# Side-chain requirements for a nanobody against a bacterial glyoxalase

The site considered here, on a glyoxalase from an Actinomycetes bacterium, posed a problem of mixed chemistry. Its strands carried aliphatic side chains among polar and charged ones, while the adjoining loops presented backbone groups capable of hydrogen bonding. A binder at such a surface has to cover hydrocarbon without stranding polar atoms away from water. The structures and binding effects described here all came from computation rather than measurement.

Target sequence, possibly one domain of the protein: MRLHHVNIAVHPDLLEAEMGFLAGCLGLSRLDPGPELAERARWYEFPDGSQVHLSRTTDPISTRPGHIALDVGDALDEIDQRLVAAGLSPQRQQGREPAVSLVSDPAGHLWELRAPD

Starting nanobody (VHH) sequence: QVQLVESGGGLVQAGGSLRLSCAASGSIAFIVEMGWYRQAPGKQREVVATSASPFNIHYADSVKGRFTISRDNDKNTVDLQMNNLKPEDTADYYCRANILTRDYIQGDYWGQGTQVTVSS

Residues were numbered sequentially along each chain, without an antibody scheme. In the starting model, F30 and V32 of the binder's CDR1 and L100 of its CDR3 gathered around target L110. In CDR2, S53, F55 and N56 met the region of target P106 and A107, while R102, Y104 and Q106 of CDR3 between them reached target R96, E112, G66 and H67. Each variant was built on the running best and compared with it.

## 1. H58->Y

With H58->Y in CDR2, predicted affinity for the target was maintained. The histidine had no persistent partner, whereas the larger tyrosine rested against target P60. Aromatic rings often pair well with proline, but this contact brought no evident advantage, and the starting design remained the running best.

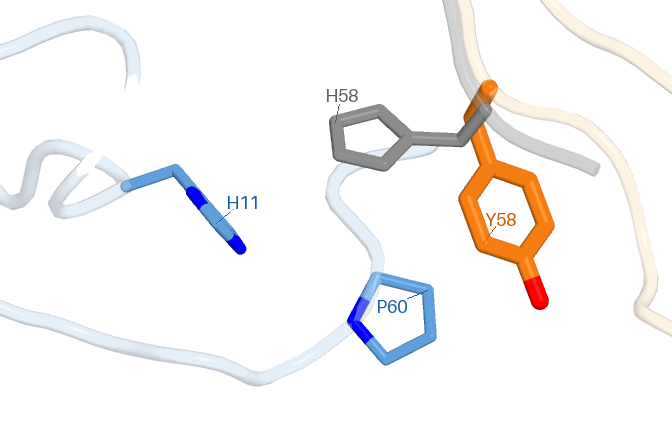
H58->Y beside target H11 and P60, with the old side chain in gray, the new one in orange and target residues in blue. Here and below, any dashes link polar atoms that lie close in one sampled model; the discussion ignores those that don't recur across predictions.

## 2. A29->Y and Q106->L

When A29->Y in CDR1 and Q106->L in CDR3 were introduced, the binder became a looser predicted partner. A29 had only grazed target Q91, Q93 and L102, but Q106 had hydrogen-bonded to target H67 and the backbone of G66. The variant could not be placed reliably. Leucine's lack of a polar side chain offered one explanation and added bulk at position 29 another; neither substitution was kept.

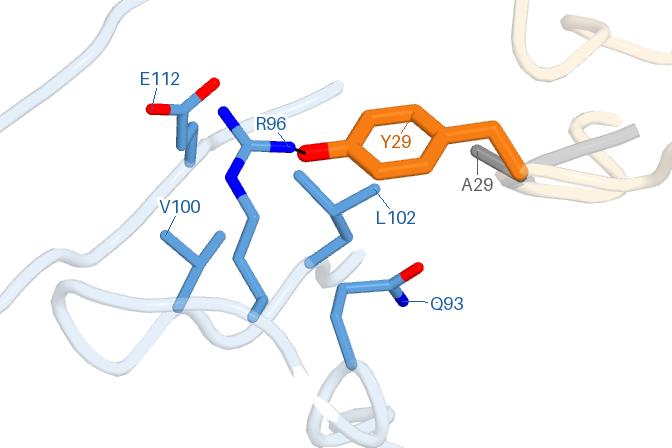
A29->Y with target Q93, R96, V100, L102 and E112.

## 3. A29->Q and Y104->F

Relative to the running best, A29->Q with Y104->F seemed to leave predicted complex formation unaffected. Q29 lay against target Q93 and L102 and hydrogen-bonded through its own backbone to target Q91. In CDR3, F104 kept the tyrosine's contact with target R96 but lost that with E112. A gain and a loss may have cancelled, or both may have been unimportant. The pair was not carried forward.

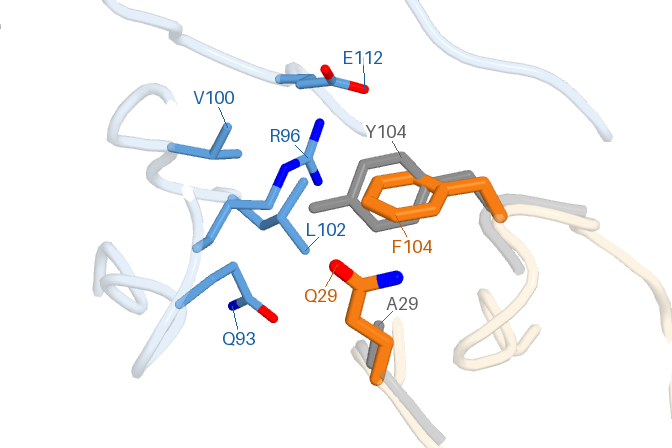
A29->Q and Y104->F with target Q93, R96, V100, L102 and E112.

## 4. F30->L and Y104->H

After F30->L and Y104->H, computed affinity stayed about the same. F30 had covered target Q91, L102, V103, S104 and L110, and Y104 had met target R96 and E112. Both replacements were smaller, but without a dependable model the contacts could not explain why they were tolerated. The running best was unchanged.

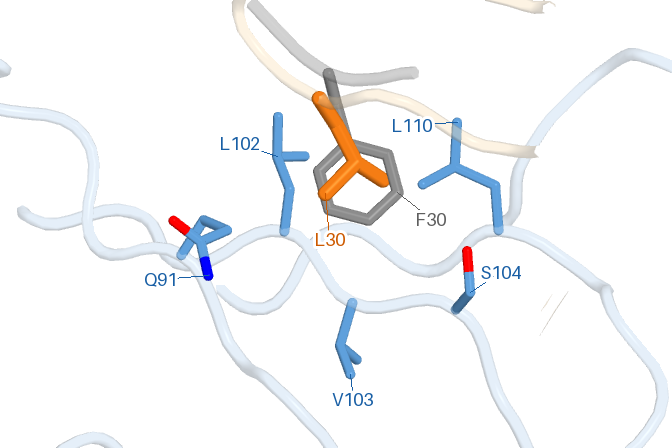
F30->L among target Q91, L102, V103, S104 and L110.

## 5. S53->K and L100->I

Engineering in S53->K and L100->I gave a partner expected to bind more loosely. S53 had hydrogen-bonded to the backbone of target P106, and L100 had sat against target L102 and L110. The new arrangement was uncertain. Lysine may have been too long for the serine's place, or β-branched isoleucine may have fitted the target leucines less well. Both were discarded.

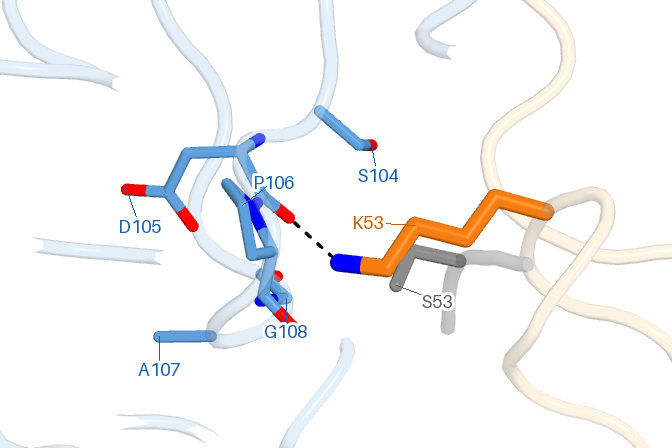
S53->K beside target S104, D105, P106, A107 and G108.

## 6. P54->L and L100->I

Compared with the running best, P54->L with L100->I was predicted to disfavor complex formation. P54 had only brushed target G87, although proline's rigidity may have helped to shape CDR2. No trustworthy pose emerged, and the pair was dropped. A second setback involving I100 suggested that target L102 and L110 preferred leucine's shape, but that substitution was never tested alone.

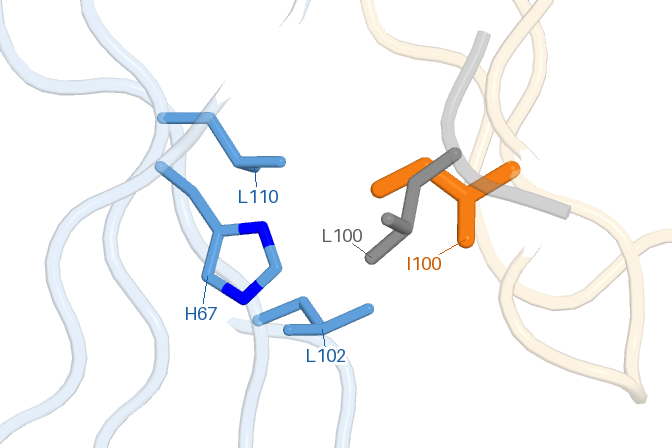
L100->I with target H67, L102 and L110.

## 7. N56->F and H58->T

The CDR2 substitutions N56->F and H58->T left modelled affinity essentially level. N56 had touched target L14 and hydrogen-bonded to the backbone of target A107. Phenylalanine gave up that bond, retained L14 and reached target I61, perhaps an even trade of polar for nonpolar contact. T58, like the histidine, found no lasting partner. Neither was adopted.

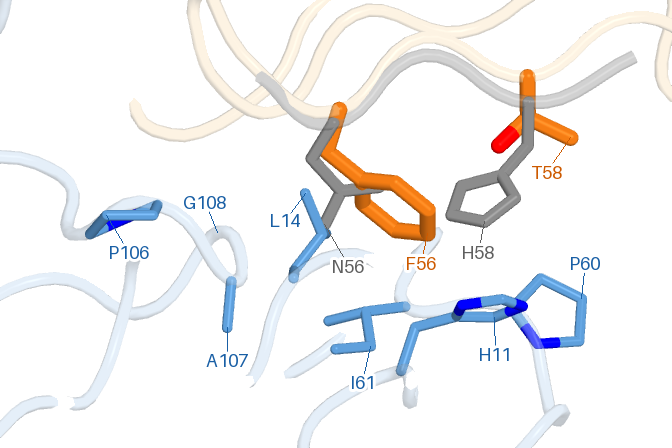
N56->F and H58->T with target residues including L14, P60, I61 and A107.

## 8. S53->M and Y104->F

With S53->M and Y104->F built in, the target was predicted to find the binder a tighter partner. M53 lost the serine's bond to the backbone of target P106 and only skimmed target S104, D105 and G108, while binder F55 lost contact with target L88. F104, however, added target V100 and L102 to the tyrosine's contacts with R96 and E112.

Removing the hydroxyl plausibly let the ring settle on these aliphatic side chains. Yet F104 had not done so in variant 3, so the credit belonged to the pair. Both substitutions entered the running best.

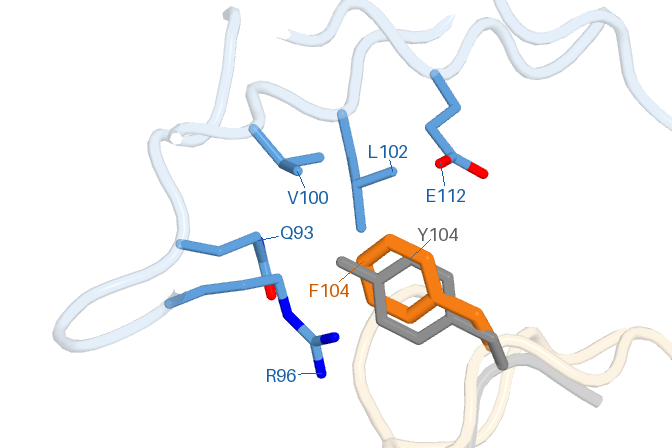
Y104->F with target Q93, R96, V100, L102 and E112.

## 9. A52->Y

Against the new running best, A52->Y in CDR2 appeared to disfavor the modelled complex. Alanine had fitted against target I61 and G108. Tyrosine instead contacted target I61 and T63 and hydrogen-bonded to the backbone of I61 and S62. Binder E33 shifted from target S62 to T63, and binder Q106 gained target P65. These added contacts did not explain the decline, though accommodating the ring may have carried a cost in this setting. Alanine stayed.

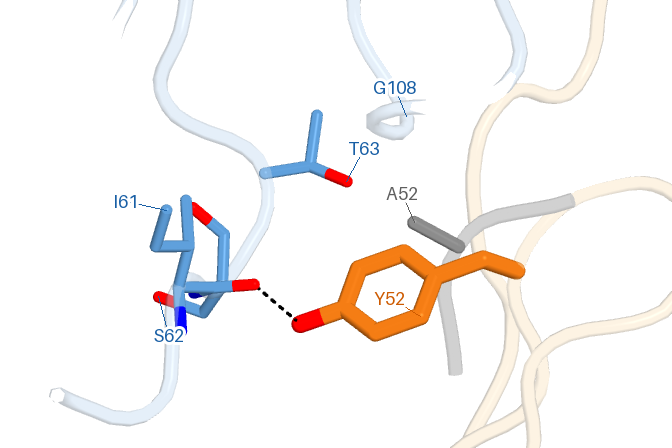
A52->Y beside target I61, S62, T63 and G108.

## 10. N56->D and L100->W

Following N56->D and L100->W, predicted affinity worsened sharply, and the variant was set aside without a reliable structure. Aspartate introduced a charge where asparagine had met target L14 and the A107 backbone. Tryptophan required much more room than leucine had occupied against target L102 and L110. Either desolvation or crowding could have been responsible.

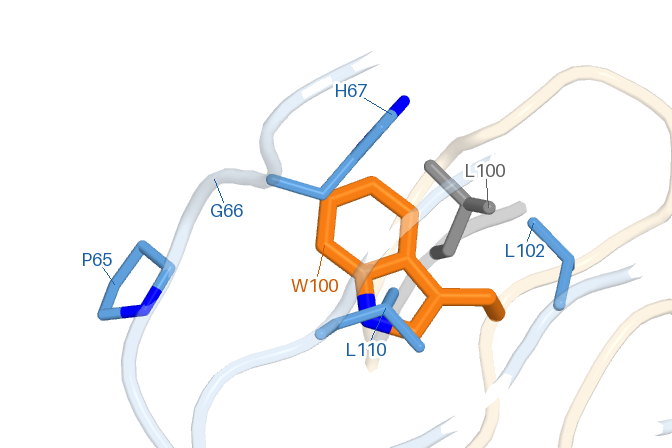
L100->W with target P65, G66, H67, L102 and L110.

## 11. F104->Q

Introducing F104->Q alone made the binder a far looser predicted partner. The phenyl ring had spanned target R96, V100, L102 and E112. Although the glutamine could not be positioned with confidence, a flexible polar amide was probably a poor replacement for a broad nonpolar face against valine, leucine and the carbon stems of the charged residues. F104 was retained.

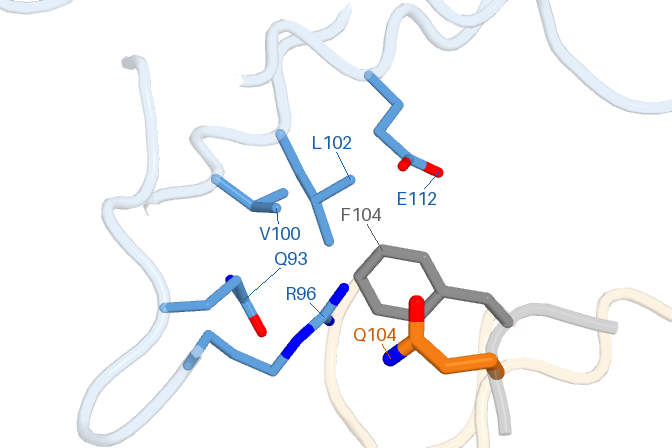
F104->Q with target Q93, R96, V100, L102 and E112.

## 12. F30->Y

Relative to the running best, F30->Y was computed to favor complex formation. The ring preserved its contacts with target Q91, L102, V103 and L110, and the residue gained hydrogen bonds to the backbone and side chain of target S104. Because only a hydroxyl had been added, the likely explanation was that it found polar partners without disturbing the existing packing. Y30 was carried forward with M53 and F104.

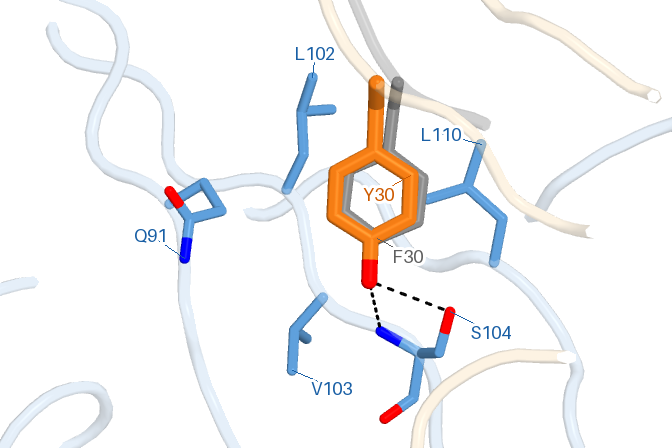
F30->Y among target Q91, L102, V103, S104 and L110.

## 13. A29->L and Y30->M

With A29->L and Y30->M, computed affinity fell steeply. A29 had made only glancing contact with target Q93 and L102, whereas Y30 had combined ring packing with bonds to target S104. Methionine offered neither ring nor hydroxyl, a plausible cause, but the geometry was unresolved and crowding by L29 could not be excluded. The pair was rejected.

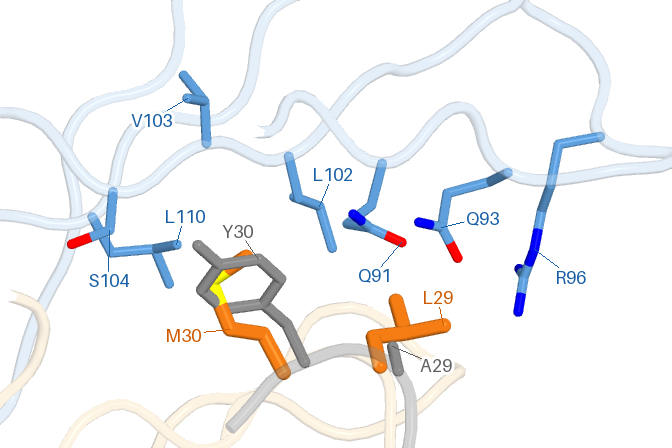
Y30->M and A29->L with target residues including Q91, Q93, L102, S104 and L110.

## 14. A52->Y and N56->A

When A52->Y and N56->A were engineered in together, the binder became a far tighter predicted partner. A52 had by now only a faint contact with target I61. Y52 nestled against target I61, T63, S104 and G108 and hydrogen-bonded to the backbone of D105, G108 and H109. N56, which had lain against target I61 and bonded to the P106 backbone, gave way to an alanine that scarcely reached I61. Elsewhere, binder V32 gained contact with target T63 and binder E33 formed hydrogen bonds to it, while binder P54 left target L88 and P106.

The same tyrosine had been unfavorable in variant 9. Shortening residue 56 may have freed it to reach different backbone partners, although Y30 had also arrived in the interval and A56 was never tested alone. This variant became the running best.

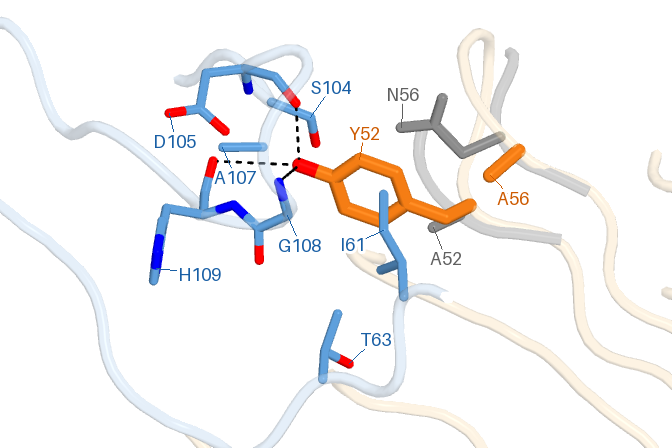
A52->Y and N56->A with target I61, T63, S104, D105, A107, G108 and H109.

## 15. R96->M and R102->G

Set against the running best, the CDR3 substitutions R96->M and R102->G strongly disfavored predicted complex formation. The binder's R96 had hydrogen-bonded to the backbone of target T63, whereas methionine made no stable contact. Binder R102 had bonded through its backbone to the target's own R96, which glycine hardly met, possibly because the loop became more flexible. Binder E33 also lost its bond to the target T63 backbone. Gains elsewhere, including a bond from binder N73 to target S89, evidently did not compensate, and both arginines were kept.

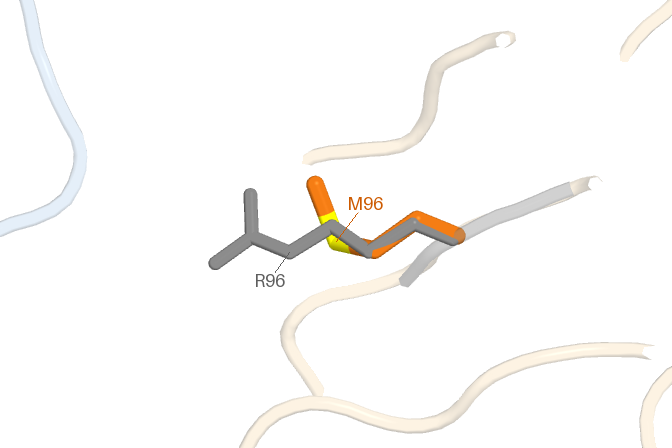
R96->M, with the old binder laid onto the new pose and no target residue close enough to be drawn.

## 16. V32->L and G107->Q

After V32->L in CDR1 and G107->Q in CDR3, modelled affinity was much worse. Leucine touched target T63 and L110 as valine had, while glutamine lost glycine's marginal contact with target P65. Binder Y30 lost its bond to the target S104 side chain, though it gained one to the S89 backbone, and binder E33 lost its bonds to target T63. Extra bulk at either position may have displaced these neighbors. Neither substitution was retained.

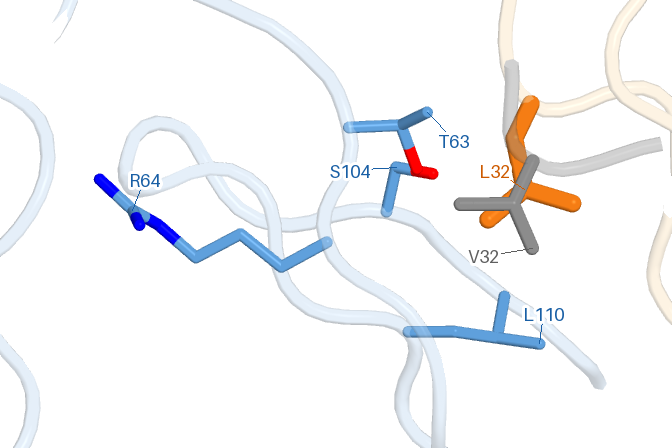
V32->L with target T63, R64, S104 and L110.

## 17. G107->Y

With G107->Y alone, the target was expected to find the binder a much looser partner. Glycine had just reached target P65, and tyrosine made no consistent contact. Binder E33 and Y52 gained target S62, but E33 lost a bond to target T63, binder V32 left T63, and Y52 left target I61. This suggested that glycine's small size or backbone freedom supported the wider interface, consistent with variant 16. G107 was preserved.

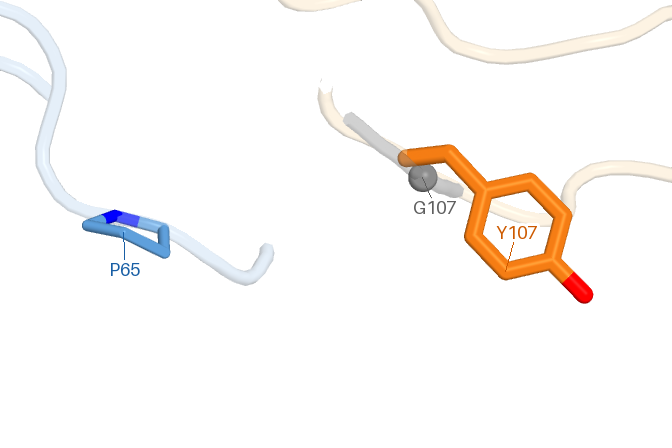
G107->Y near target P65.

## 18. Y52->R

Relative to the running best, Y52->R was predicted to disfavor complex formation heavily. Arginine still met target I61 and G108 and bonded to the backbone of S62 and G108. It lost the packing against target T63 and S104 and the bonds to D105 and H109, and binder F55 parted from target L14 and L88. A flexible, charged donor apparently could not stand in for a rigid phenol, so Y52 remained.

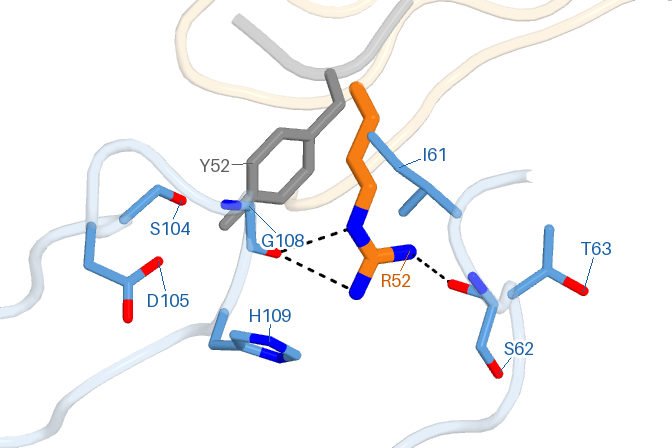
Y52->R with target I61, S62, T63, S104, D105, G108 and H109.

## 19. Y52->E and F104->Y

With Y52->E and F104->Y, predicted affinity dropped greatly. Glutamate retained only target I61, and binder E33 lost its hold on target T63. Y104 kept target R96, V100 and E112 but not L102. The extensive losses at position 52 made glutamate the likelier cause, although the two effects were not separated. Neither substitution was taken up.

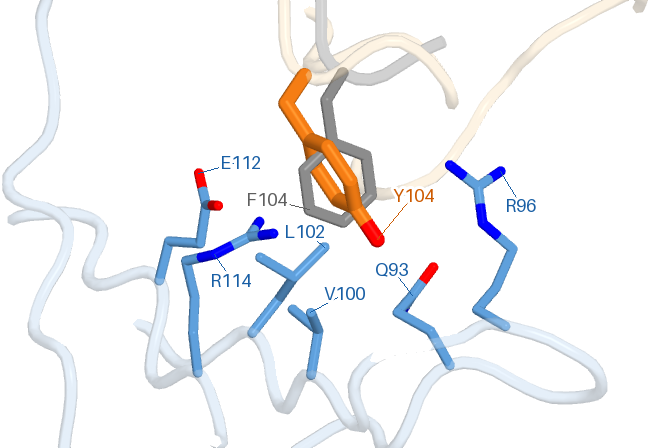
F104->Y with target Q93, R96, V100, L102, E112 and R114.

## The resulting design and the preferences of the site

The overall best was variant 14, which carried F30->Y, A52->Y, S53->M, N56->A and Y104->F. It was predicted to bind far better than the starting nanobody, and its interface was modelled with confidence.

Final sequence: QVQLVESGGGLVQAGGSLRLSCAASGSIAYIVEMGWYRQAPGKQREVVATSYMPFAIHYADSVKGRFTISRDNDKNTVDLQMNNLKPEDTADYYCRANILTRDFIQGDYWGQGTQVTVSS

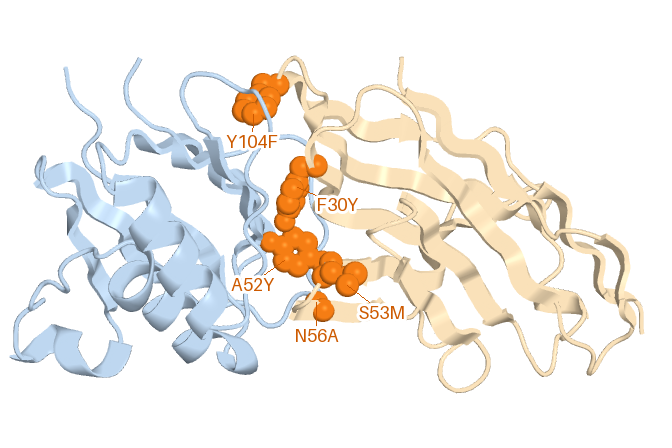
The whole final complex, with the target in pale blue, the binder in pale orange and side chains that differ from the start as orange spheres.

The predictions favored an aromatic residue in each binder CDR, matched to its surroundings. Tyrosine suited position 30, where it covered target L102 and L110 while bonding to S104. It also suited position 52, bonding to the backbone of target D105, G108 and H109, but this benefit appeared only alongside binder A56 and Y30. Phenylalanine was favored at position 104, against target V100 and L102, having entered together with M53.

Around these rings, binder V32, F55 and L100 supplied nonpolar contact. Binder E33, R96 and N98 hydrogen-bonded to target T63, binder Q106 to target G66 and H67, and the backbone of binder R102 to target R96.

Single substitutions argued against glutamine at binder position 104, arginine at 52 and a bulky ring in place of G107. Paired substitutions cautioned, less decisively, against reshaping L100, enlarging V32 or replacing Q106 and the CDR3 arginines. Overall, the predictions favored rings on the target's aliphatic surface, hydroxyls where polar partners lay within reach, and small residues where the binder's loops seemed to need room.